# A nanobody against a Flavobacteriales LytTR family protein

A phenylalanine, flanked on its sheet by leucines and a glutamate, marked the site on this target, a LytTR family DNA-binding domain-containing protein from Flavobacteriales. All structures were computed, and every statement about binding is a prediction from those models, not a measurement.

Target sequence: MARIYAVTLIPAKDDNIIMRGENKLDILKIRKDDLICVSNSQNYVEIFFIDGSELKTKLIRSTLKKIQNDFDFLVQVHRSHLINPSHFKAWKNQDTISLTQIELPVSKNYREYLLTL

Starting nanobody: QVQLVESGGGLVQAGGSLRLSCAASGRTSIVNAMGWFRQAQGKEREFVATIRLSGGSTYYTNSVKGRFTISRDDATNTVYLQMNSLKPEDTAIYYCAASLVRAGVILVSELLYDYWGQGTQVTVSS

Co-folded model of the target and the binder:
Amino acid sequence: MARIYAVTLIPAKDDNIIMRGENKLDILKIRKDDLICVSNSQNYVEIFFIDGSELKTKLIRSTLKKIQNDFDFLVQVHRSHLINPSHFKAWKNQDTISLTQIELPVSKNYREYLLTL
Amino acid sequence: QVQLVESGGGLVQAGGSLRLSCAASGRTSIVNAMGWFRQAQGKEREFVATIRLSGGSTYYTNSVKGRFTISRDDATNTVYLQMNSLKPEDTAIYYCAASLVRAGVILVSELLYDYWGQGTQVTVSS
Repeated sequence: MARIYAVTLIPAKDDNIIMRGENKLDILKIRKDDLICVSNSQNYVEIFFIDGSELKTKLIRSTLKKIQNDFDFLVQVHRSHLINPSHFKAWKNQDTISLTQIELPVSKNYREYLLTL
Repeated sequence: QVQLVESGGGLVQAGGSLRLSCAASGRTSIVNAMGWFRQAQGKEREFVATIRLSGGSTYYTNSVKGRFTISRDDATNTVYLQMNSLKPEDTAIYYCAASLVRAGVILVSELLYDYWGQGTQVTVSS
């Protein structure tokens, strides 16, 4: 009974995440698959995500290190950029990748790891 | 909160040059980048060039690289697009756009731009 229910009851889409920063209003609740990338800007991270058919951003006070520790599915491609690999589309050239609606530089130190994926 | 006014468009022969200007006014302190897009008749609007207002880094679409130069005047909140070696394929309405994005992503998607000008026509005759 329980083993059959556990297998058949695994939700297909319940991968919501909550991204929190240092300020009380730094809260973003989205589906994991709607997250495109997280980029550092001084004392903030800028989160790029899909909301319906739109591309949106939110600034929260945090670091890339804390974000990656909290969300280990994110892959670092640059000292300032983490990506959700599910949004990766293509290499534009040896130093640039495209994601959903976004292009990012890839620094040399991360390039070899990304090419093995 | 931000107004963008383009100028400098017109008719020019192939091989010629034009300089487009985009003056920003209003709450310009929130603008972190400015760019140029273009739309040829019957086509989707496409990215041309962008410049980060802090640091001055630039990025160009491949078809204009080496012919177009984006630049800014720090004192006047004005961004320029110098267009050299113009081709008939460059014929389009050119739009100036401003982005509030702070992070150093490459701002090639029009969806990352928050404010837009009315556009200026550039026509390159053969």

Numbering is sequential along each chain and follows no antibody scheme. The phenylalanine, target F48, was covered by V101, A103, V105 and L112 of the binder's CDR3. Each variant was made from the best design so far, called the parent.

## CDR3 over target F48 and L55

The first variant combined V101->I, S109->G and L112->D. Binder V101 had rested on target F48, S109 had hydrogen-bonded to target Q101, and L112 had covered target F48 and L55. Benchmarked against the parent, it ranked far lower for predicted binding. No reliable pose emerged. A carboxylate on a hydrophobic patch was a plausible cause, though the swaps were not separated.

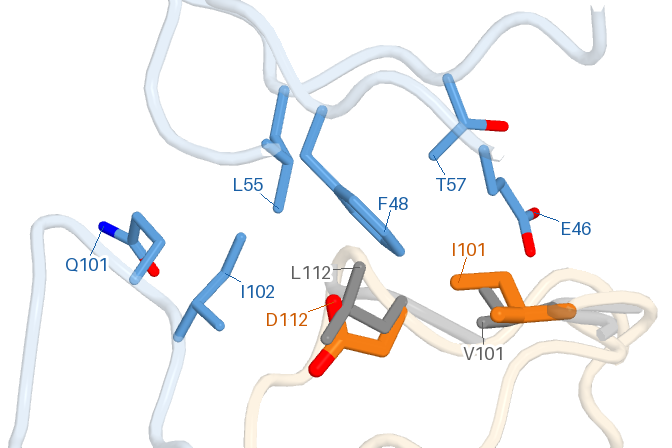
L112->D and V101->I laid onto the parent's pose near target F48 and L55, with old side chains gray, new ones orange and target residues blue. Each close-up shows one of several predicted models, with close polar atoms joined by dashes; the text counts only contacts that most of the models share.

L111->I altered a binder leucine lying against target L55 and Q101. Predicted binding trailed the parent's by a wide margin. The model could not place this variant with confidence, but branching nearer the backbone may have crowded the loop.

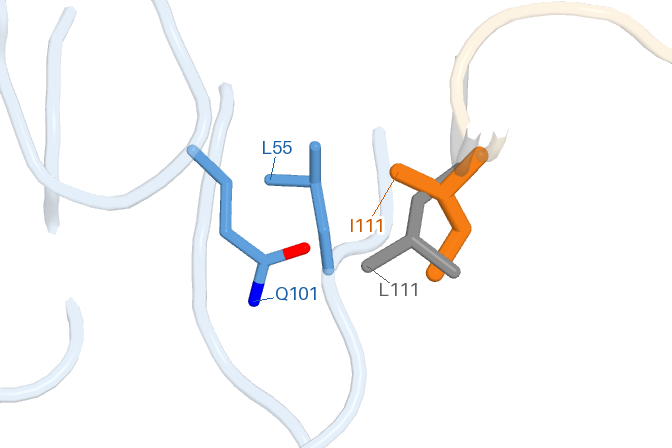
L111->I beside target L55 and Q101.

L112->V shortened the binder side chain spanning target F48 and L55. The computed outcome was a large loss of binding. New contacts were uncertain; valine perhaps could not reach both partners.

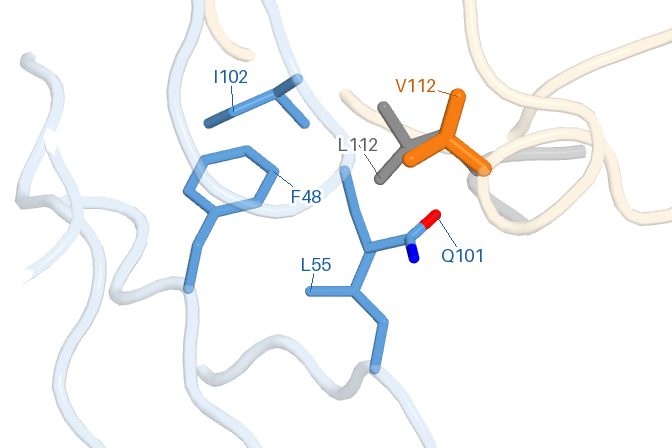
L112->V beside target F48 and L55.

V105->I added a carbon to the binder valine nestled among target F48, I102 and L104. Modelling suggested poorer binding. The pose was unsettled, possibly because valine already filled the space.

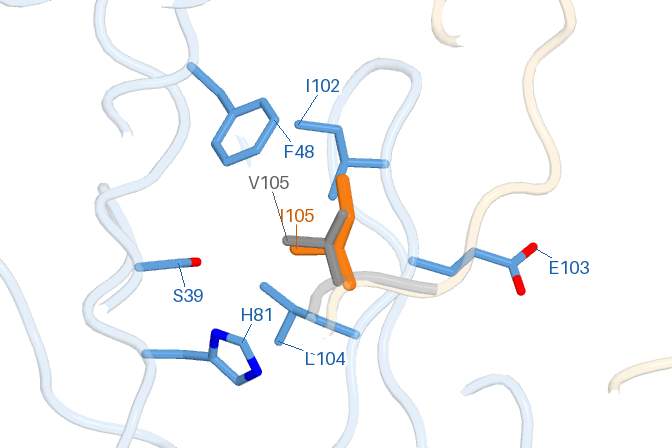
V105->I among target F48, I102 and L104.

R102->D, A103->H and S109->N came together. Binder R102 and A103 had made backbone hydrogen bonds to target E46, with R102 touching target L59 and A103 tucked against target S39, E46 and F48. Binder S109 had bonded to target Q101. With these swaps, predicted binding got much worse. No dependable structure resulted. Aspartate may have repelled the glutamate, or histidine may have overfilled alanine's niche.

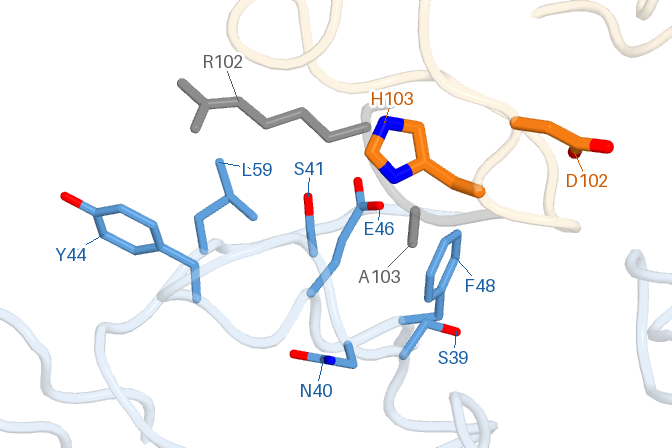
A103->H and R102->D near target S39, E46, F48 and L59.

## The rim at target Q101 and the hollow beside F48

S109->T added a methyl group to the binder serine bonded to target Q101. Against the parent, the variant ranked lower for predicted binding. Its placement was uncertain. Since threonine kept the hydroxyl, the likelier problem was its bulk or backbone preference.

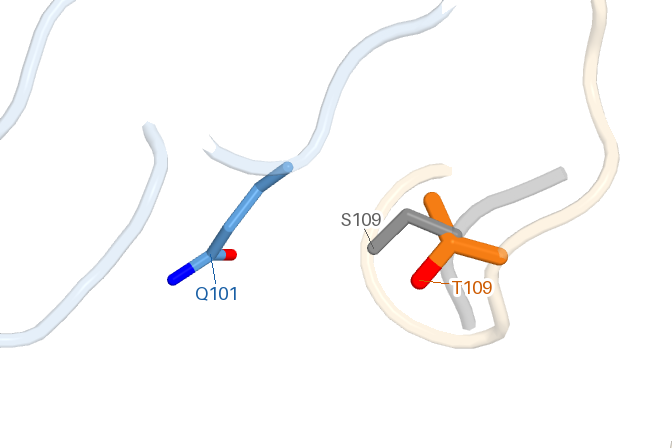
S109->T beside target Q101.

L111->Q put an amide where the binder's leucine had leaned on target L55 and Q101. Predicted binding surpassed that of the parent, and the swap was carried forward. Binder Q111 still touched target L55 and now hydrogen-bonded to its backbone. Glutamine probably suited this rim because its methylenes preserved packing while its tip reached a polar partner.

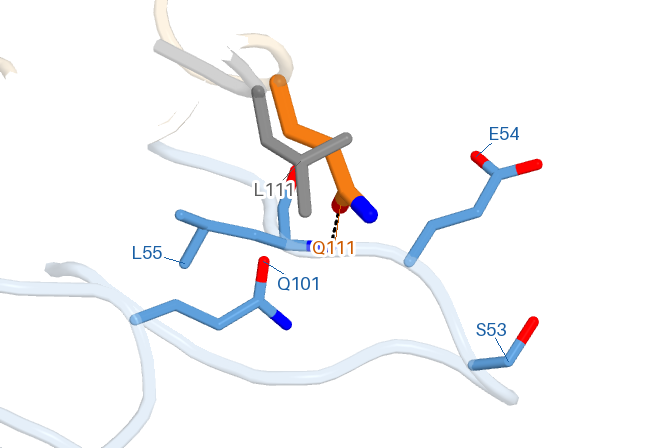
L111->Q beside target E54, L55 and Q101.

V105->Y introduced a ring where the binder's valine met target F48, I102 and L104. The outcome for modelled binding was a large loss. No credible pose was found, consistent with a hollow too small for tyrosine.

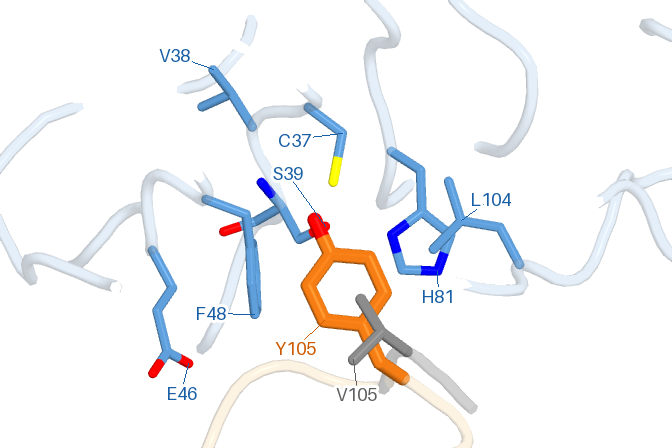
V105->Y laid onto the parent's pose near target S39, F48, H81 and L104.

## The target strand from I102 to P105

Y59->N, in the binder's CDR2, replaced a tyrosine hydrogen-bonded to target E103. Modelling suggested better binding, and this variant became the parent. Binder N59 made no lasting contact with the target, so its contacts did not explain the gain.

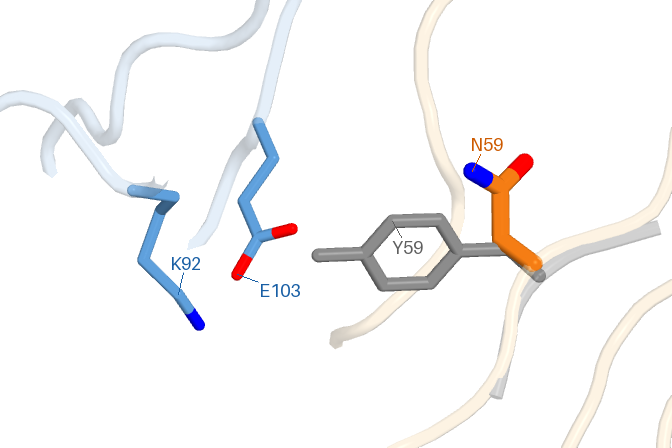
Y59->N near target K92 and E103.

The next variant carried R102->W, G104->N and V105->Y. Binder R102 had engaged target E46 and L59, G104 had grazed target H81 and P105, and V105 had sat among target F48, I102 and L104. Here predicted binding got far worse, with no trustworthy pose. The tyrosine had been damaging alone and may have sufficed, leaving the other two swaps unjudged.

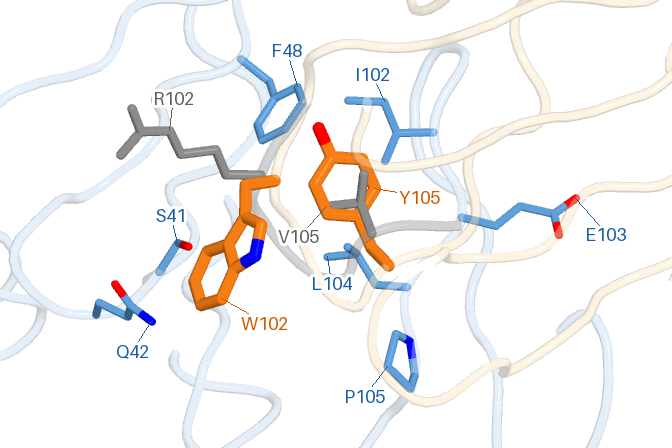
R102->W and V105->Y laid onto the parent's pose near target Q42, F48 and L104.

G104->E, I106->V and L112->F were tried together. Binder G104 had skimmed target H81 and P105, and L112 had covered target F48 and L55. Binder I106 had lain along target E103, L104 and P105, pairing backbone to backbone with E103. Compared with the parent, the variant ranked far lower for predicted binding. Its contacts could not be established. Lost glycine flexibility, thinner strand packing or an oversized ring could each have contributed.

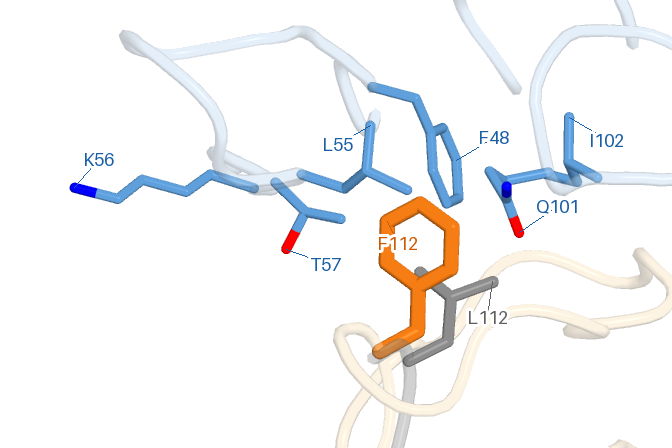
L112->F near target F48, L55 and I102.

## Target E46 and the neighbouring hydrophobic surface

Another variant combined S29->F, V101->S and D114->N. Binder V101 had pressed against target E46 and F48 in this parent, while S29 and D114 had no steady target partners. Predicted binding exceeded the parent's, and all three swaps were kept. Binder S101 hydrogen-bonded to target E46, binder F29 and N114 still lacked stable contacts, and binder A103 lost its packing against target F48. Offering the carboxylate a hydroxyl was the most visible explanation, but no variant isolated it.

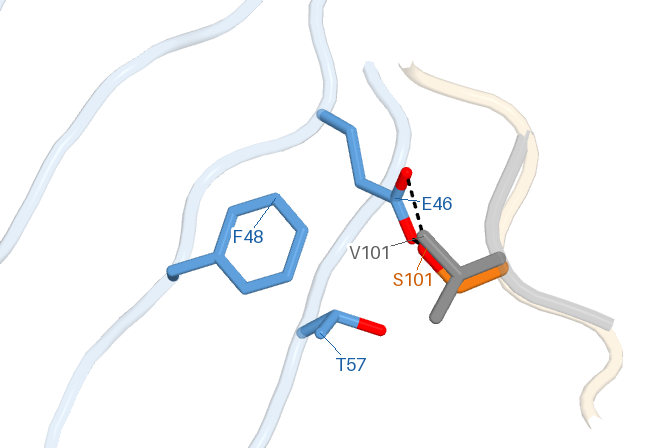
V101->S beside target E46, F48 and T57.

L107->F, V108->A and L112->N changed three hydrophobic binder residues. L107 had brushed target F48, V108 had rested on target I102 and E103, and L112 had bridged target F48 and L55. The computed outcome was a steep loss of binding. No clear pose emerged; weakened hydrophobic cover at binder positions 108 and 112 was a reasonable suspect.

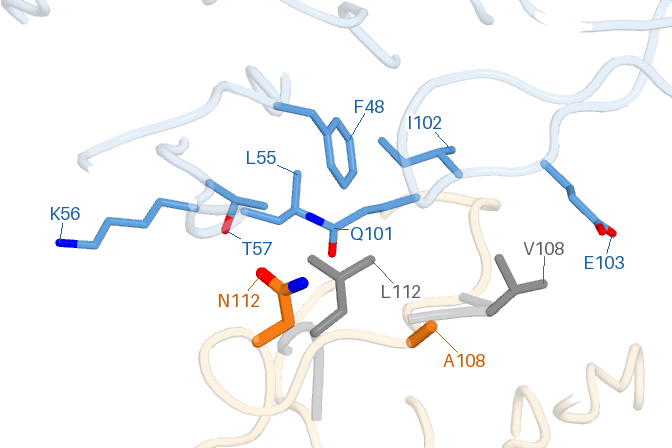
L112->N and V108->A near target F48, L55, I102 and E103.

V108->G removed the binder side chain lying on target I102 and E103. Modelling pointed to much poorer binding and gave no reliable pose. Glycine presumably gave up packing and also loosened the loop.

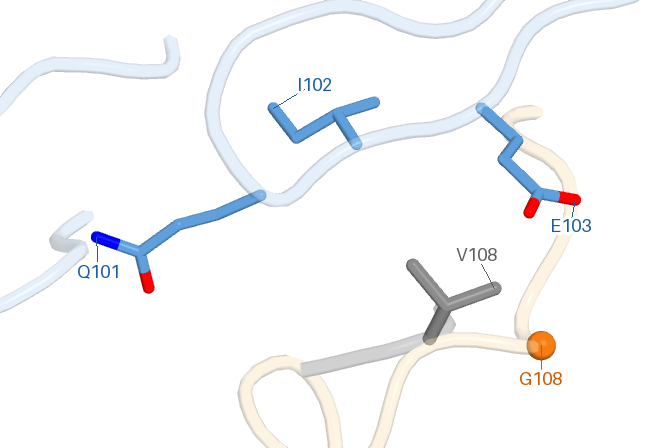
V108->G beside target Q101, I102 and E103.

V105->T exchanged a methyl for a hydroxyl where the binder met target F48, I102 and L104. With this swap, predicted binding got far worse. Binder T105 still touched target F48 and L104 but no longer I102. As the shape hardly changed, the cost probably came from burying a polar group among nonpolar ones.

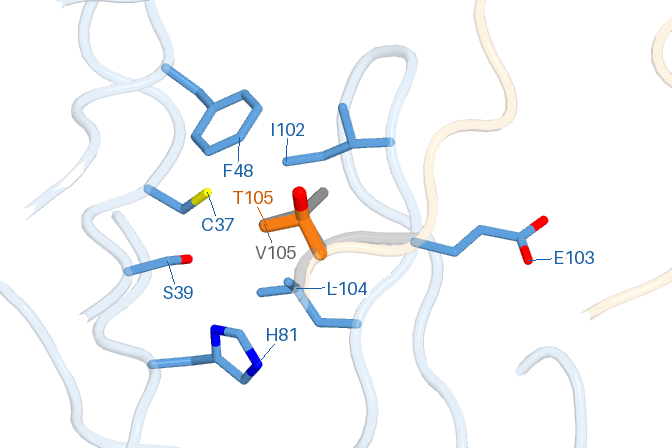
V105->T among target F48, I102 and L104.

N32->H was combined with two reversions, S101->V and Q111->L. Binder N32 had lacked a steady contact, and S101 had bonded to target E46. Binder Q111 had touched target L55 and bonded to both its backbone and target Q101. Benchmarked against the parent, the variant ranked lower for predicted binding.

Packing replaced those hydrogen bonds: binder V101 and A103 met target F48, and binder L111 met target L55 and Q101. Binder H32 found no stable partner, V108 lost target I102, and K65 no longer sat near the like charge of target K92. The result fitted a preference for polar residues at binder positions 101 and 111, although the histidine's share was unknown.

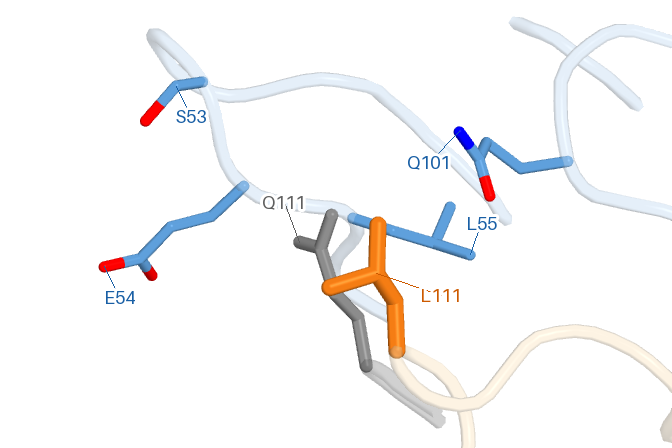
Q111->L beside target E54, L55 and Q101.

## The interface as a whole

The best design was the parent formed by adding S29->F, V101->S and D114->N to the earlier L111->Q and Y59->N. It ranked far above the start for predicted binding, and its interface was modelled with confidence.

Final nanobody: QVQLVESGGGLVQAGGSLRLSCAASGRTFIVNAMGWFRQAQGKEREFVATIRLSGGSTNYTNSVKGRFTISRDDATNTVYLQMNSLKPEDTAIYYCAASLSRAGVILVSEQLYNYWGQGTQVTVSS

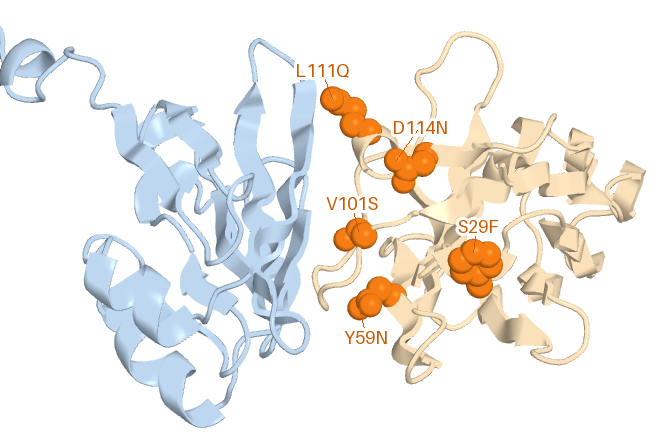
The final complex, with the target pale blue, the binder pale orange and side chains that differ from the start as orange spheres.

The predictions favored a CDR3 with a closely fitted aliphatic core: binder V105 among target F48, I102 and L104, V108 on target I102 and E103, and L112 across target F48 and L55. Backbone hydrogen bonds tied binder R102 and A103 to target E46, and binder I106 to target E103, though these three were only ever swapped alongside others.

Around that core, the models preferred hydrogen-bonding side chains on the binder: glutamine at 111, serine at 109 and, less certainly, serine at 101. Asparagine was favored over tyrosine at 59, for unclear reasons. The predictions argued against enlarging position 105 or making it polar, stripping the side chain from 108, shortening 112, and placing beta-branched residues at 109 or 111.